# Nanobody substitutions against a protein-arginine-phosphatase

The target is a protein-arginine-phosphatase from Bacillales.

Target sequence: MYRILFVCTGNTCRSPMAEAILKQQLLEAGIPNIEVKSAGVAAGTGFPMSEGALHALSQRQIPGQEHMSQMFTEELGNWADLILTMTTSHKQLVGNRFPQFLDKVFTLKEYAGGYSDWDIADPFGGGQEDYNQSADEIEQAILKIVPTLQKFDT

Starting nanobody, numbered sequentially: EVQLVESGGGVVQPGRSLRLSCAASGFTIRLNVMHWVRQAPGKGLEWIGNIGPGGATNYNPSLKSLVTISRDDSTNTLYLQMNSLRAEDTAIYYCARSSPSSGGGGIDGIGSWGKGTLVTVSS

The predicted pose of the binder on its target:
């Protein structure tokens, strides 16, 4: 079982959208042996996904998930085989605090390789269009990496 | 110390294929975004493409059908396969690594460059 962890700040917007989008793409690609979670570097425990994130997912035909925010911990980092952060700042924070994870932490866009800017825009404080744009960026990057994940389906 | 050493350049006839190699040392290519870039005589830098840590490849749309980027993680080596070479493909070809601390993966985000290898396409 290969394990992927998405990380943002609060675990209510970008990283839960990334979790949901990758789960859907893995289902559609027939890749069942990959487990996906998300967390935040400054998250409270037990908060649901934001309304803007839920609406962005529903427009992609991804039904609402029961999501509860959780803090990024050493235990979650150890659980993960791959840690994909939403921004370079998140990546630096994880790597600085947990240097043992440096060989498995990347930004999502860095991991995909095809971008001049490695940061997923923060939709917080914006309107639905900002959430939709962040979801689009996440989805495009995930589509690039999904074919490379087939080798981990054991 | 980070080093990138390109090889495989030389004179080649139009229509032929050529594979360039880039031997990396001082870092692990699998953990990095790696690029190929070229510079034709008297021209600016032209990005050819890259390969991400997971193996996803991305190409300059104008070159997409002519080139393939791959790597061998066991030898820490990056490859550029070029097909159907034309006179306009004459250039110095560089292997490059994105800076690990960069916020970007384009040419502006490159932190390490090879010395380059010259490819001349001539009949």
């Amino acid at each position: 079982m290969y394990r992927i962890l998405f990380v943002c700040t609060g675990n209510t917007c970008r990283s839960p959208m990334a979790e949901a989008i990758l789960k859907q793409q893995l289902l559609e690609a027939g890749i069942p042996n990959i487990e996906v979670k998300s967390a935040g570097v400054a998250a409270g425990t037990g908060f649901p996904m934001s309304e803007g994130a839920l609406h962005a997912l529903s427009q992609r035909q991804i039904p609402g998930q029961e999501h509860m925010s959780q803090m990024f911990t050493e235990e979650l980092g150890n659980w993960a085989d791959l840690i994909l952060t939403m921004t370079t700042s998140h990546k630096q924070l994880v790597g600085n605090r947990f240097p043992q994870f440096l060989d498995k932490v990347f930004t999502l866009k860095e991991y995909a390789g095809g971008y001049s800017d490695w940061d997923i825009a923060d939709p917080f404080g914006g309107g639905q269009e900002d959430y939709n744009q962040s979801a689009d960026e996440i989805e495009q990057a995930i589509l690039k990496i999904v074919p490379t994940l087939q080798k981990f389906d054991t | 110390e980070v080093q990138l050493v390109e090889s495989g350049g030389g004179v080649v006839q139009p229509g032929r294929s050529l594979r360039l190699s880039c031997a990396a040392s001082g870092f692990t290519i699998r953990l990095n975004v790696m690029h190929w870039v070229r510079q034709a005589p008297g021209k600016g830098l032209e990005w050819i493409g890259n390969i991400g840590p997971g193996g996803a490849t991305n190409y300059n749309p104008s070159l997409k059908s002519l080139v393939t980027i791959s790597r061998d993680d066991s030898t820490n080596t990056l490859y550029l396969q070029m097909n159907s070479l034309r006179a306009e493909d004459t250039a110095i070809y560089y292997c490059a690594r994105s800076s690990p601390s960069s916020g970007g993966g384009g040419i502006d985000g490159i932190g390490s460059w090879g010395k380059g290898t010259l490819v001349t396409v001539s009949s």

All structures and binding outcomes described here are computed predictions, not measurements.

## A56M

Binder A56, in CDR2, rests against target A112. With methionine there, predicted affinity decreases sharply. The complex cannot be modelled reliably, but the longer side chain probably overfills a space suited to a methyl group.

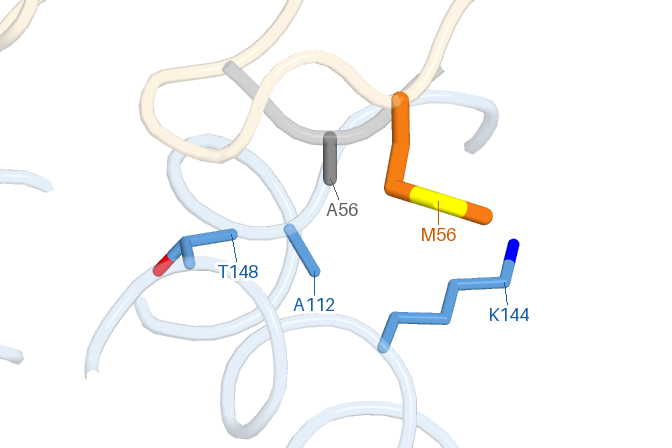
A56M, with the old side chain in gray, the new one in orange, and target A112, K144 and T148 in blue. The close-ups each come from a single predicted structure, whose polar contacts are dashed; the description keeps to bonds found in a majority of the models.

## L31Y, G54L and G103I

Binder L31 in CDR1 contacts target D103 and F106, while the backbones of G54 (CDR2) and G103 (CDR3) hydrogen-bond to target K151 and W118, respectively. The combination is predicted to be severely damaging. No dependable structure emerges, and added bulk at any of these sites could be responsible.

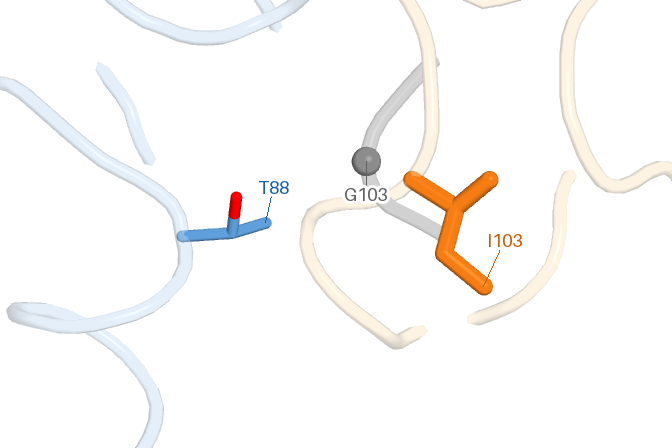
G103I near target T88, overlaid on the parent pose.

## S99D

Binder S99, in CDR3, grazes target W118. Predicted binding is improved, and this variant becomes the parent sequence. Aspartate makes the same marginal contact, so the contacts do not explain the gain.

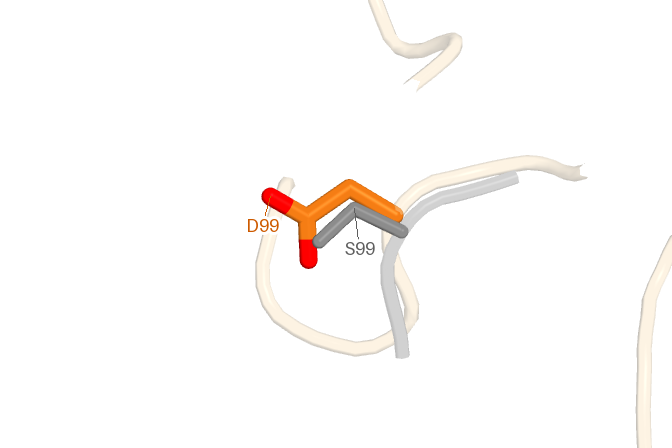
S99D, with no target residue close enough to draw.

## G52E and S101D

Binder G52 in CDR2 lightly touches target E110, Y111 and G113, and S101 in CDR3 brushes target T88 and Q92. The variant is far inferior by the score and has no reliable pose. Glutamate may crowd the interface or repel target E110, though neither substitution is tested alone.

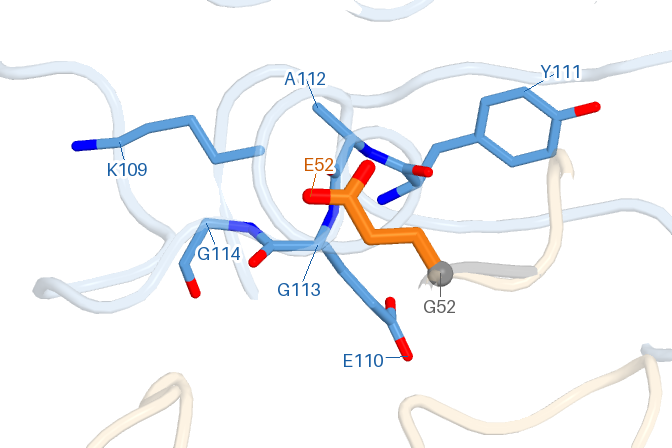
G52E beside target K109 to G114, overlaid on the parent pose.

## G103V

Binder G103 shares a backbone hydrogen bond with target W118. On substitution with valine, predicted affinity decreases. The bond survives, so the cost may lie in fitting a branched residue into a flexible stretch of CDR3.

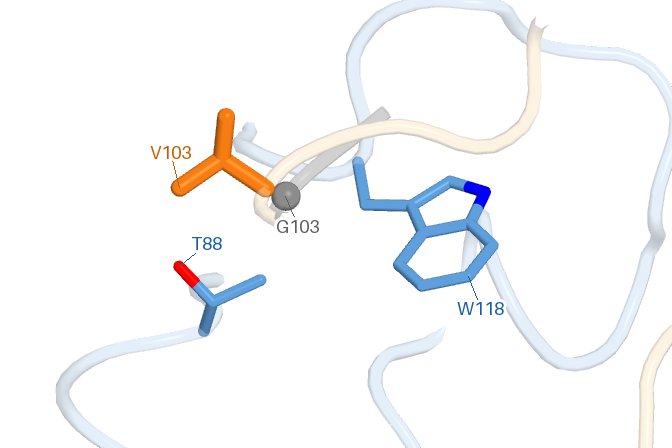
G103V with target T88 and W118.

## S98G, S101G and G105Y

In CDR3, S98 lies against target W118, S101 skims target T88 and Q92, and G105 forms backbone hydrogen bonds with target Y115 and S116. Predicted binding is greatly reduced, and the nanobody's placement becomes uncertain. Tyrosine may obstruct the backbone pairing, or the new glycines may loosen the loop.

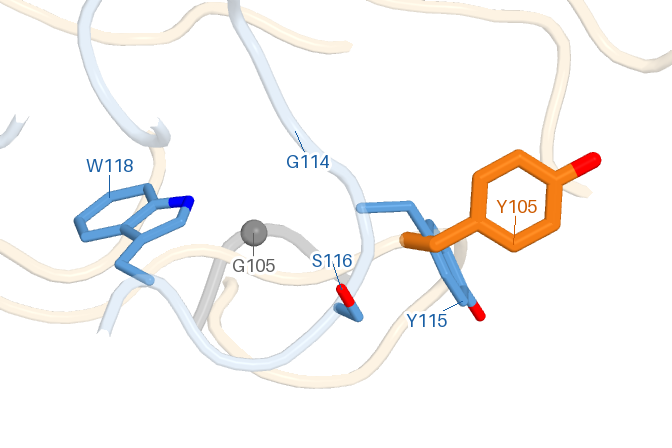
G105Y with target Y115, S116 and W118, overlaid on the parent pose.

## T28R, S98T and G106R

Binder T28 in CDR1 has no stable target contact. In CDR3, S98 touches target W118 and G106 pairs with the backbone of target Y115. Together the substitutions are predicted to be advantageous, and all enter the parent sequence.

R28 forms a salt bridge with target D103, T98 keeps the W118 contact, and R106 lies against Y115 in place of the backbone bond. The new charge pair plausibly helps, but its contribution is not isolated.

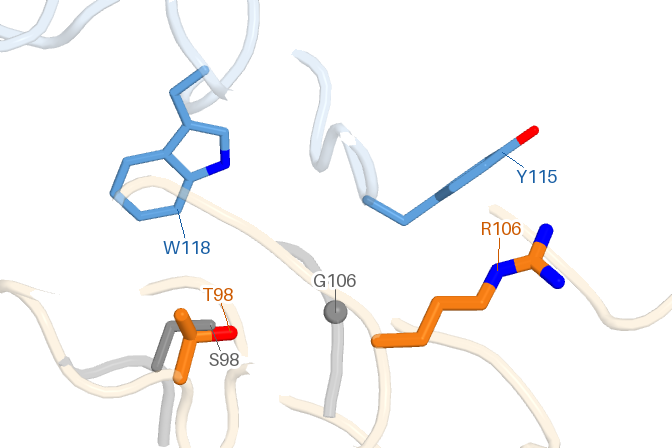
G106R and S98T with target Y115 and W118.

## T98S and G104K

Binder T98 rests on target W118, and G104, also in CDR3, grazes target S116 and W118. Predicted affinity increases, so the restored serine and the lysine are both carried forward.

Their own contacts are unchanged. Elsewhere, binder P100 and G105 gain backbone hydrogen bonds to target K91 and S116, respectively, and binder N58 meets target G114. Binder L31, V33 and A56 lose their respective contacts with target F106, G113 and A112. The gain may therefore reflect a resettling of the loops.

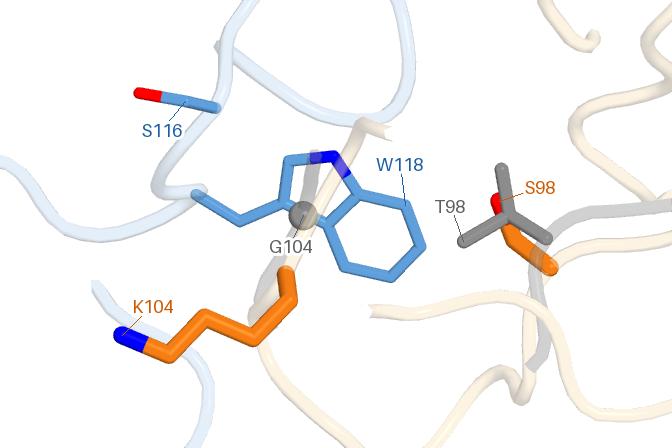
G104K and T98S with target S116 and W118.

## S101I, G105E and R106H

Binder S101 brushes target T88 and Q92, and G105 pairs with target Y115 and S116. R106 now hydrogen-bonds to the backbone of target G114 and touches S116. The variant is much inferior by the score and yields no trustworthy complex. Disturbed pairing between CDR3 and this target loop is one possible cause.

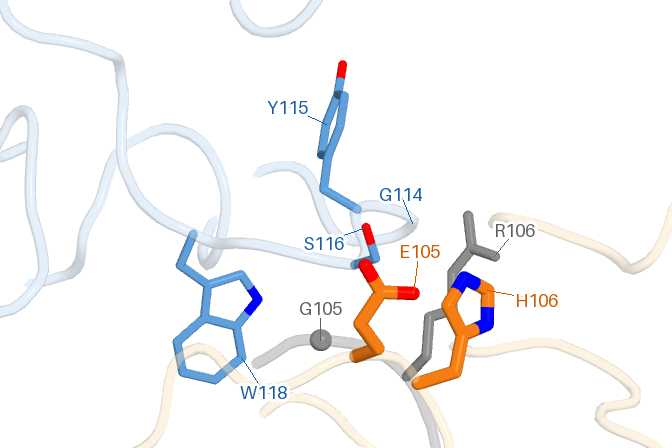
G105E and R106H with target G114, Y115, S116 and W118, overlaid on the parent pose.

## G105R

Binder G105 bonds to the backbones of target Y115 and S116. Arginine alone is predicted to be highly damaging. It touches S116 but makes neither bond, and the link from binder P100 to target K91 disappears despite new packing elsewhere. The close backbone approach probably depends on glycine's small size or conformational freedom.

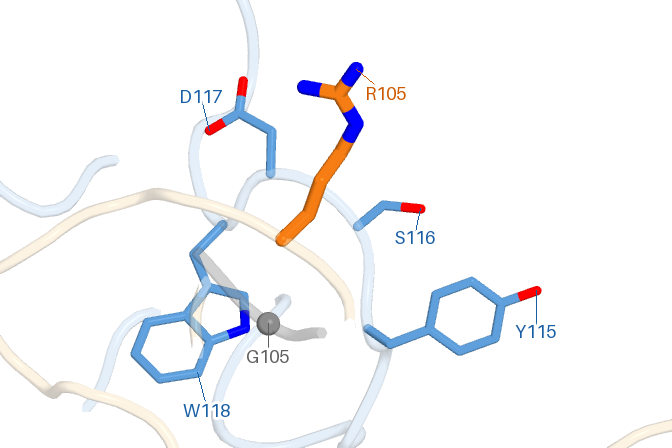
G105R with target Y115 to W118.

## S101E and I110F

In CDR3, S101 lightly touches target T88 and Q92, while I110 has no lasting target contact. Predicted binding is strongly reduced. E101 only grazes Q92, F110 gains no steady contact, and binder P100 loses its bond to target K91. Either substitution might reshape CDR3.

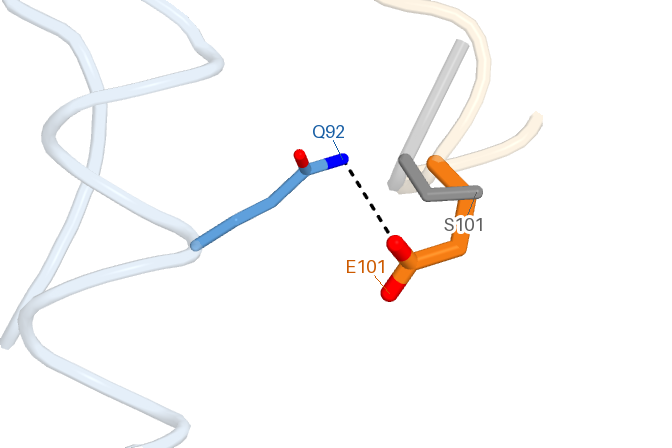
S101E with target Q92.

## L31I and P53E

Binder L31 contacts target D103, and P53 in CDR2 sits against target F106 and Y111. Predicted affinity decreases steeply, with no reliable binding geometry. A carboxylate is probably a poor replacement for proline's nonpolar ring on this aromatic patch, although L31I may contribute.

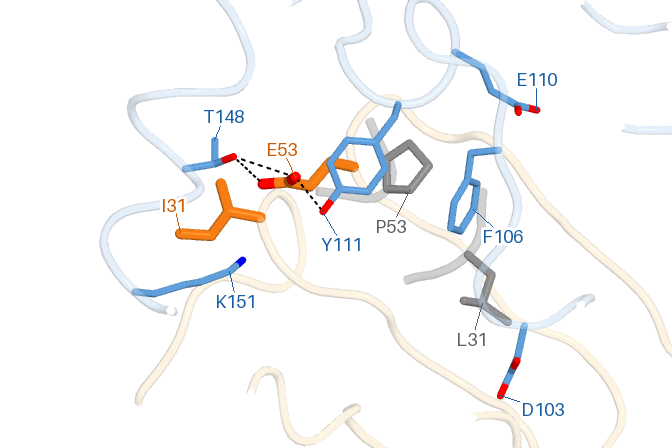
P53E and L31I with target D103, F106 and Y111.

## G105R, R106G and D108E

Binder G105 and R106 engage target G114 to S116, whereas D108, further along CDR3, has no stable target contact. By the score, this variant is far inferior.

R105 forms a salt bridge with target D117 but lacks glycine's backbone bonds, and G106 only skims target Y115. Binder P100 and G103 also lose their bonds to target K91 and W118. The salt bridge apparently cannot make up for these losses.

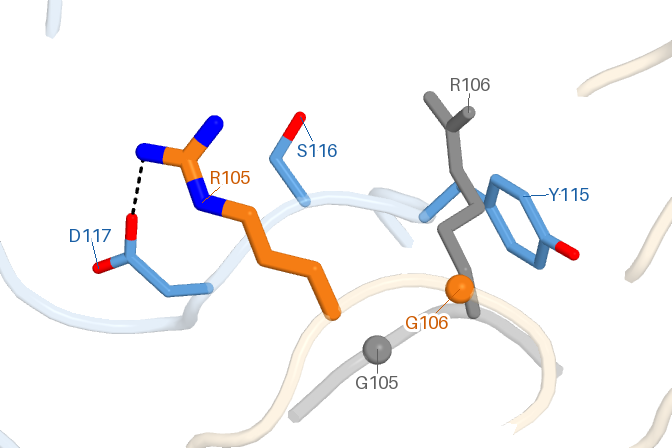
G105R and R106G with target Y115, S116 and D117, with the parent overlaid on the variant's pose.

## S101G, K104G and R106Y

Binder S101 grazes target T88 and Q92, K104 grazes target S116 and W118, and R106 engages target G114 and S116. The set is predicted to be very damaging. Without a dependable structure the cause is unclear, though extra flexibility or lost positive charge in CDR3 could matter.

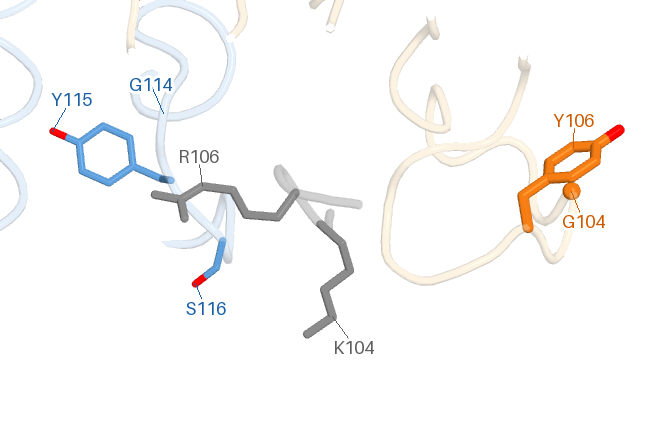
R106Y and K104G with target G114, Y115 and S116, overlaid on the parent pose.

## V33T

Binder V33, in CDR1, nestles against target E110 and W118. With threonine, predicted binding is reduced. Both contacts become marginal, and binder T57 loses its backbone bond to target K144. The two side chains are similar in shape, which suggests that the site prefers a methyl group to a hydroxyl.

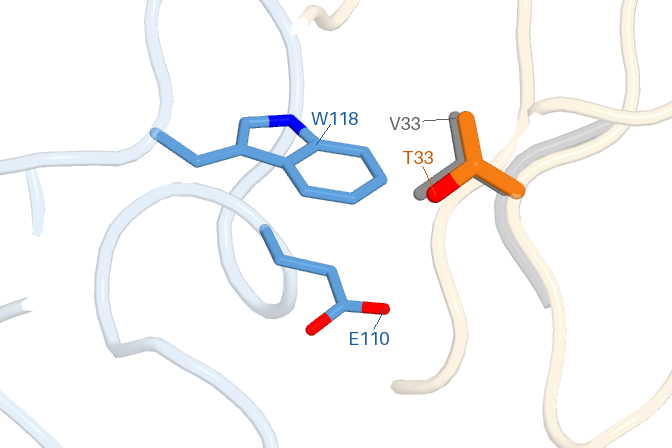
V33T with target E110 and W118.

## L31N and G105L

Binder L31 touches target D103, and G105 pairs with target Y115 and S116. Predicted affinity decreases markedly. N31 only brushes D103 and F106. L105 contacts target G114, S116 and W118 and keeps the S116 bond, but the Y115 bond is lost, as is the packing of binder V33 against W118. Changes in either loop could explain the result.

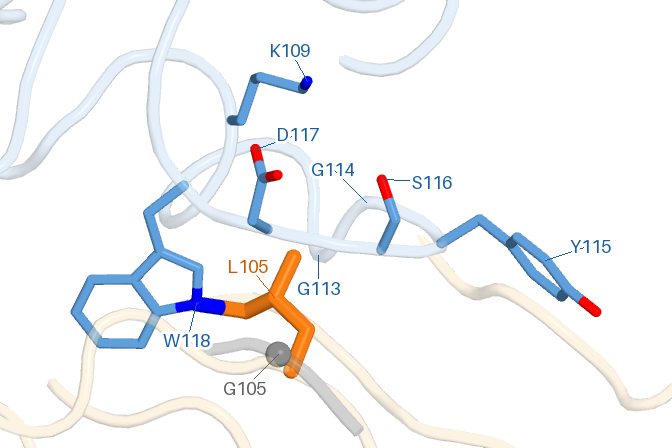
G105L with target K109 and G113 to W118.

## R106N

Binder R106 hydrogen-bonds to the backbone of target G114 and lies against S116. Asparagine is predicted to be tolerated, with binding about unchanged, and the parent sequence keeps arginine. N106 retains only the S116 contact, suggesting that the charge and the G114 bond are dispensable.

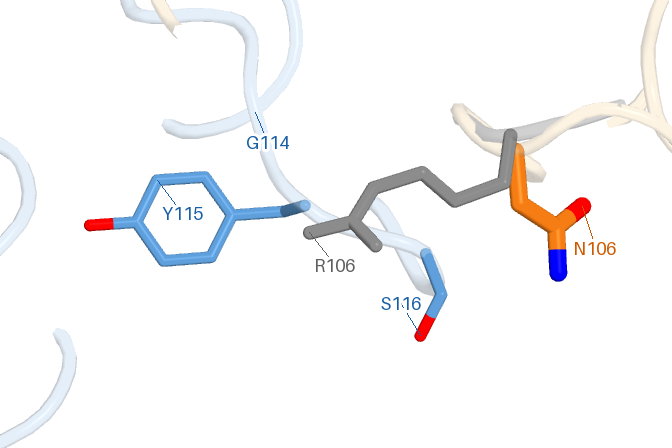
R106N with target G114, Y115 and S116.

## Final design: T28R, S99D, G104K and G106R

The best design is far superior to the start by the score, and its interface is predicted with confidence.

Final sequence: EVQLVESGGGVVQPGRSLRLSCAASGFRIRLNVMHWVRQAPGKGLEWIGNIGPGGATNYNPSLKSLVTISRDDSTNTLYLQMNSLRAEDTAIYYCARSDPSSGKGRIDGIGSWGKGTLVTVSS

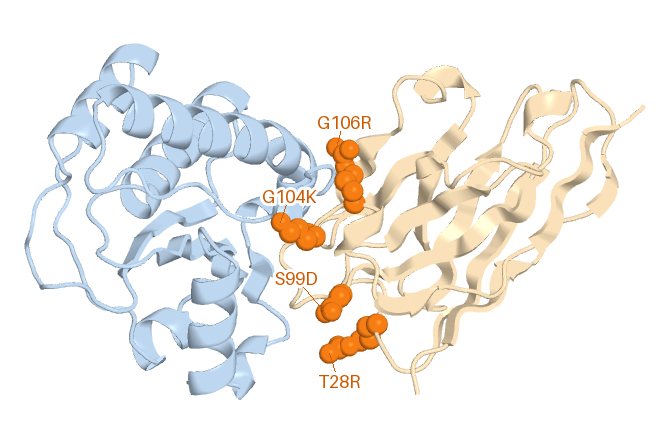
The final complex, with the target in pale blue, the binder in pale orange and side chains that differ from the start as orange spheres.

## What the target wants from a binder

The predictions favor a CDR3 that pairs backbone to backbone with target Y115, S116 and W118, using glycine at binder positions 103 and 105. Binder V33 and S98 also lie against W118, with nonpolar valine preferred to threonine at 33, and the backbone of P100 bonds to target K91. Position 106 accepts arginine or asparagine.

In CDR2, the favored design places nonpolar P53 on target F106 and Y111 and keeps position 56 small. G54 and T57 offer backbone bonds to target K151 and K144, while polar N58 bonds to target A112, G113 and K144. In CDR1, positively charged R28 and aliphatic L31 meet target D103. Binder D99 improves predicted binding without a clear contact, whereas R28 and K104 are supported only as parts of combinations.

The predictions disfavor bulk at binder positions 56, 103 and 105, and particularly the exchange of backbone hydrogen bonds for side-chain contacts at 105. Acidic residues at 52 or 53 and replacements of S101 also appear only in much poorer variants, although none is tested alone.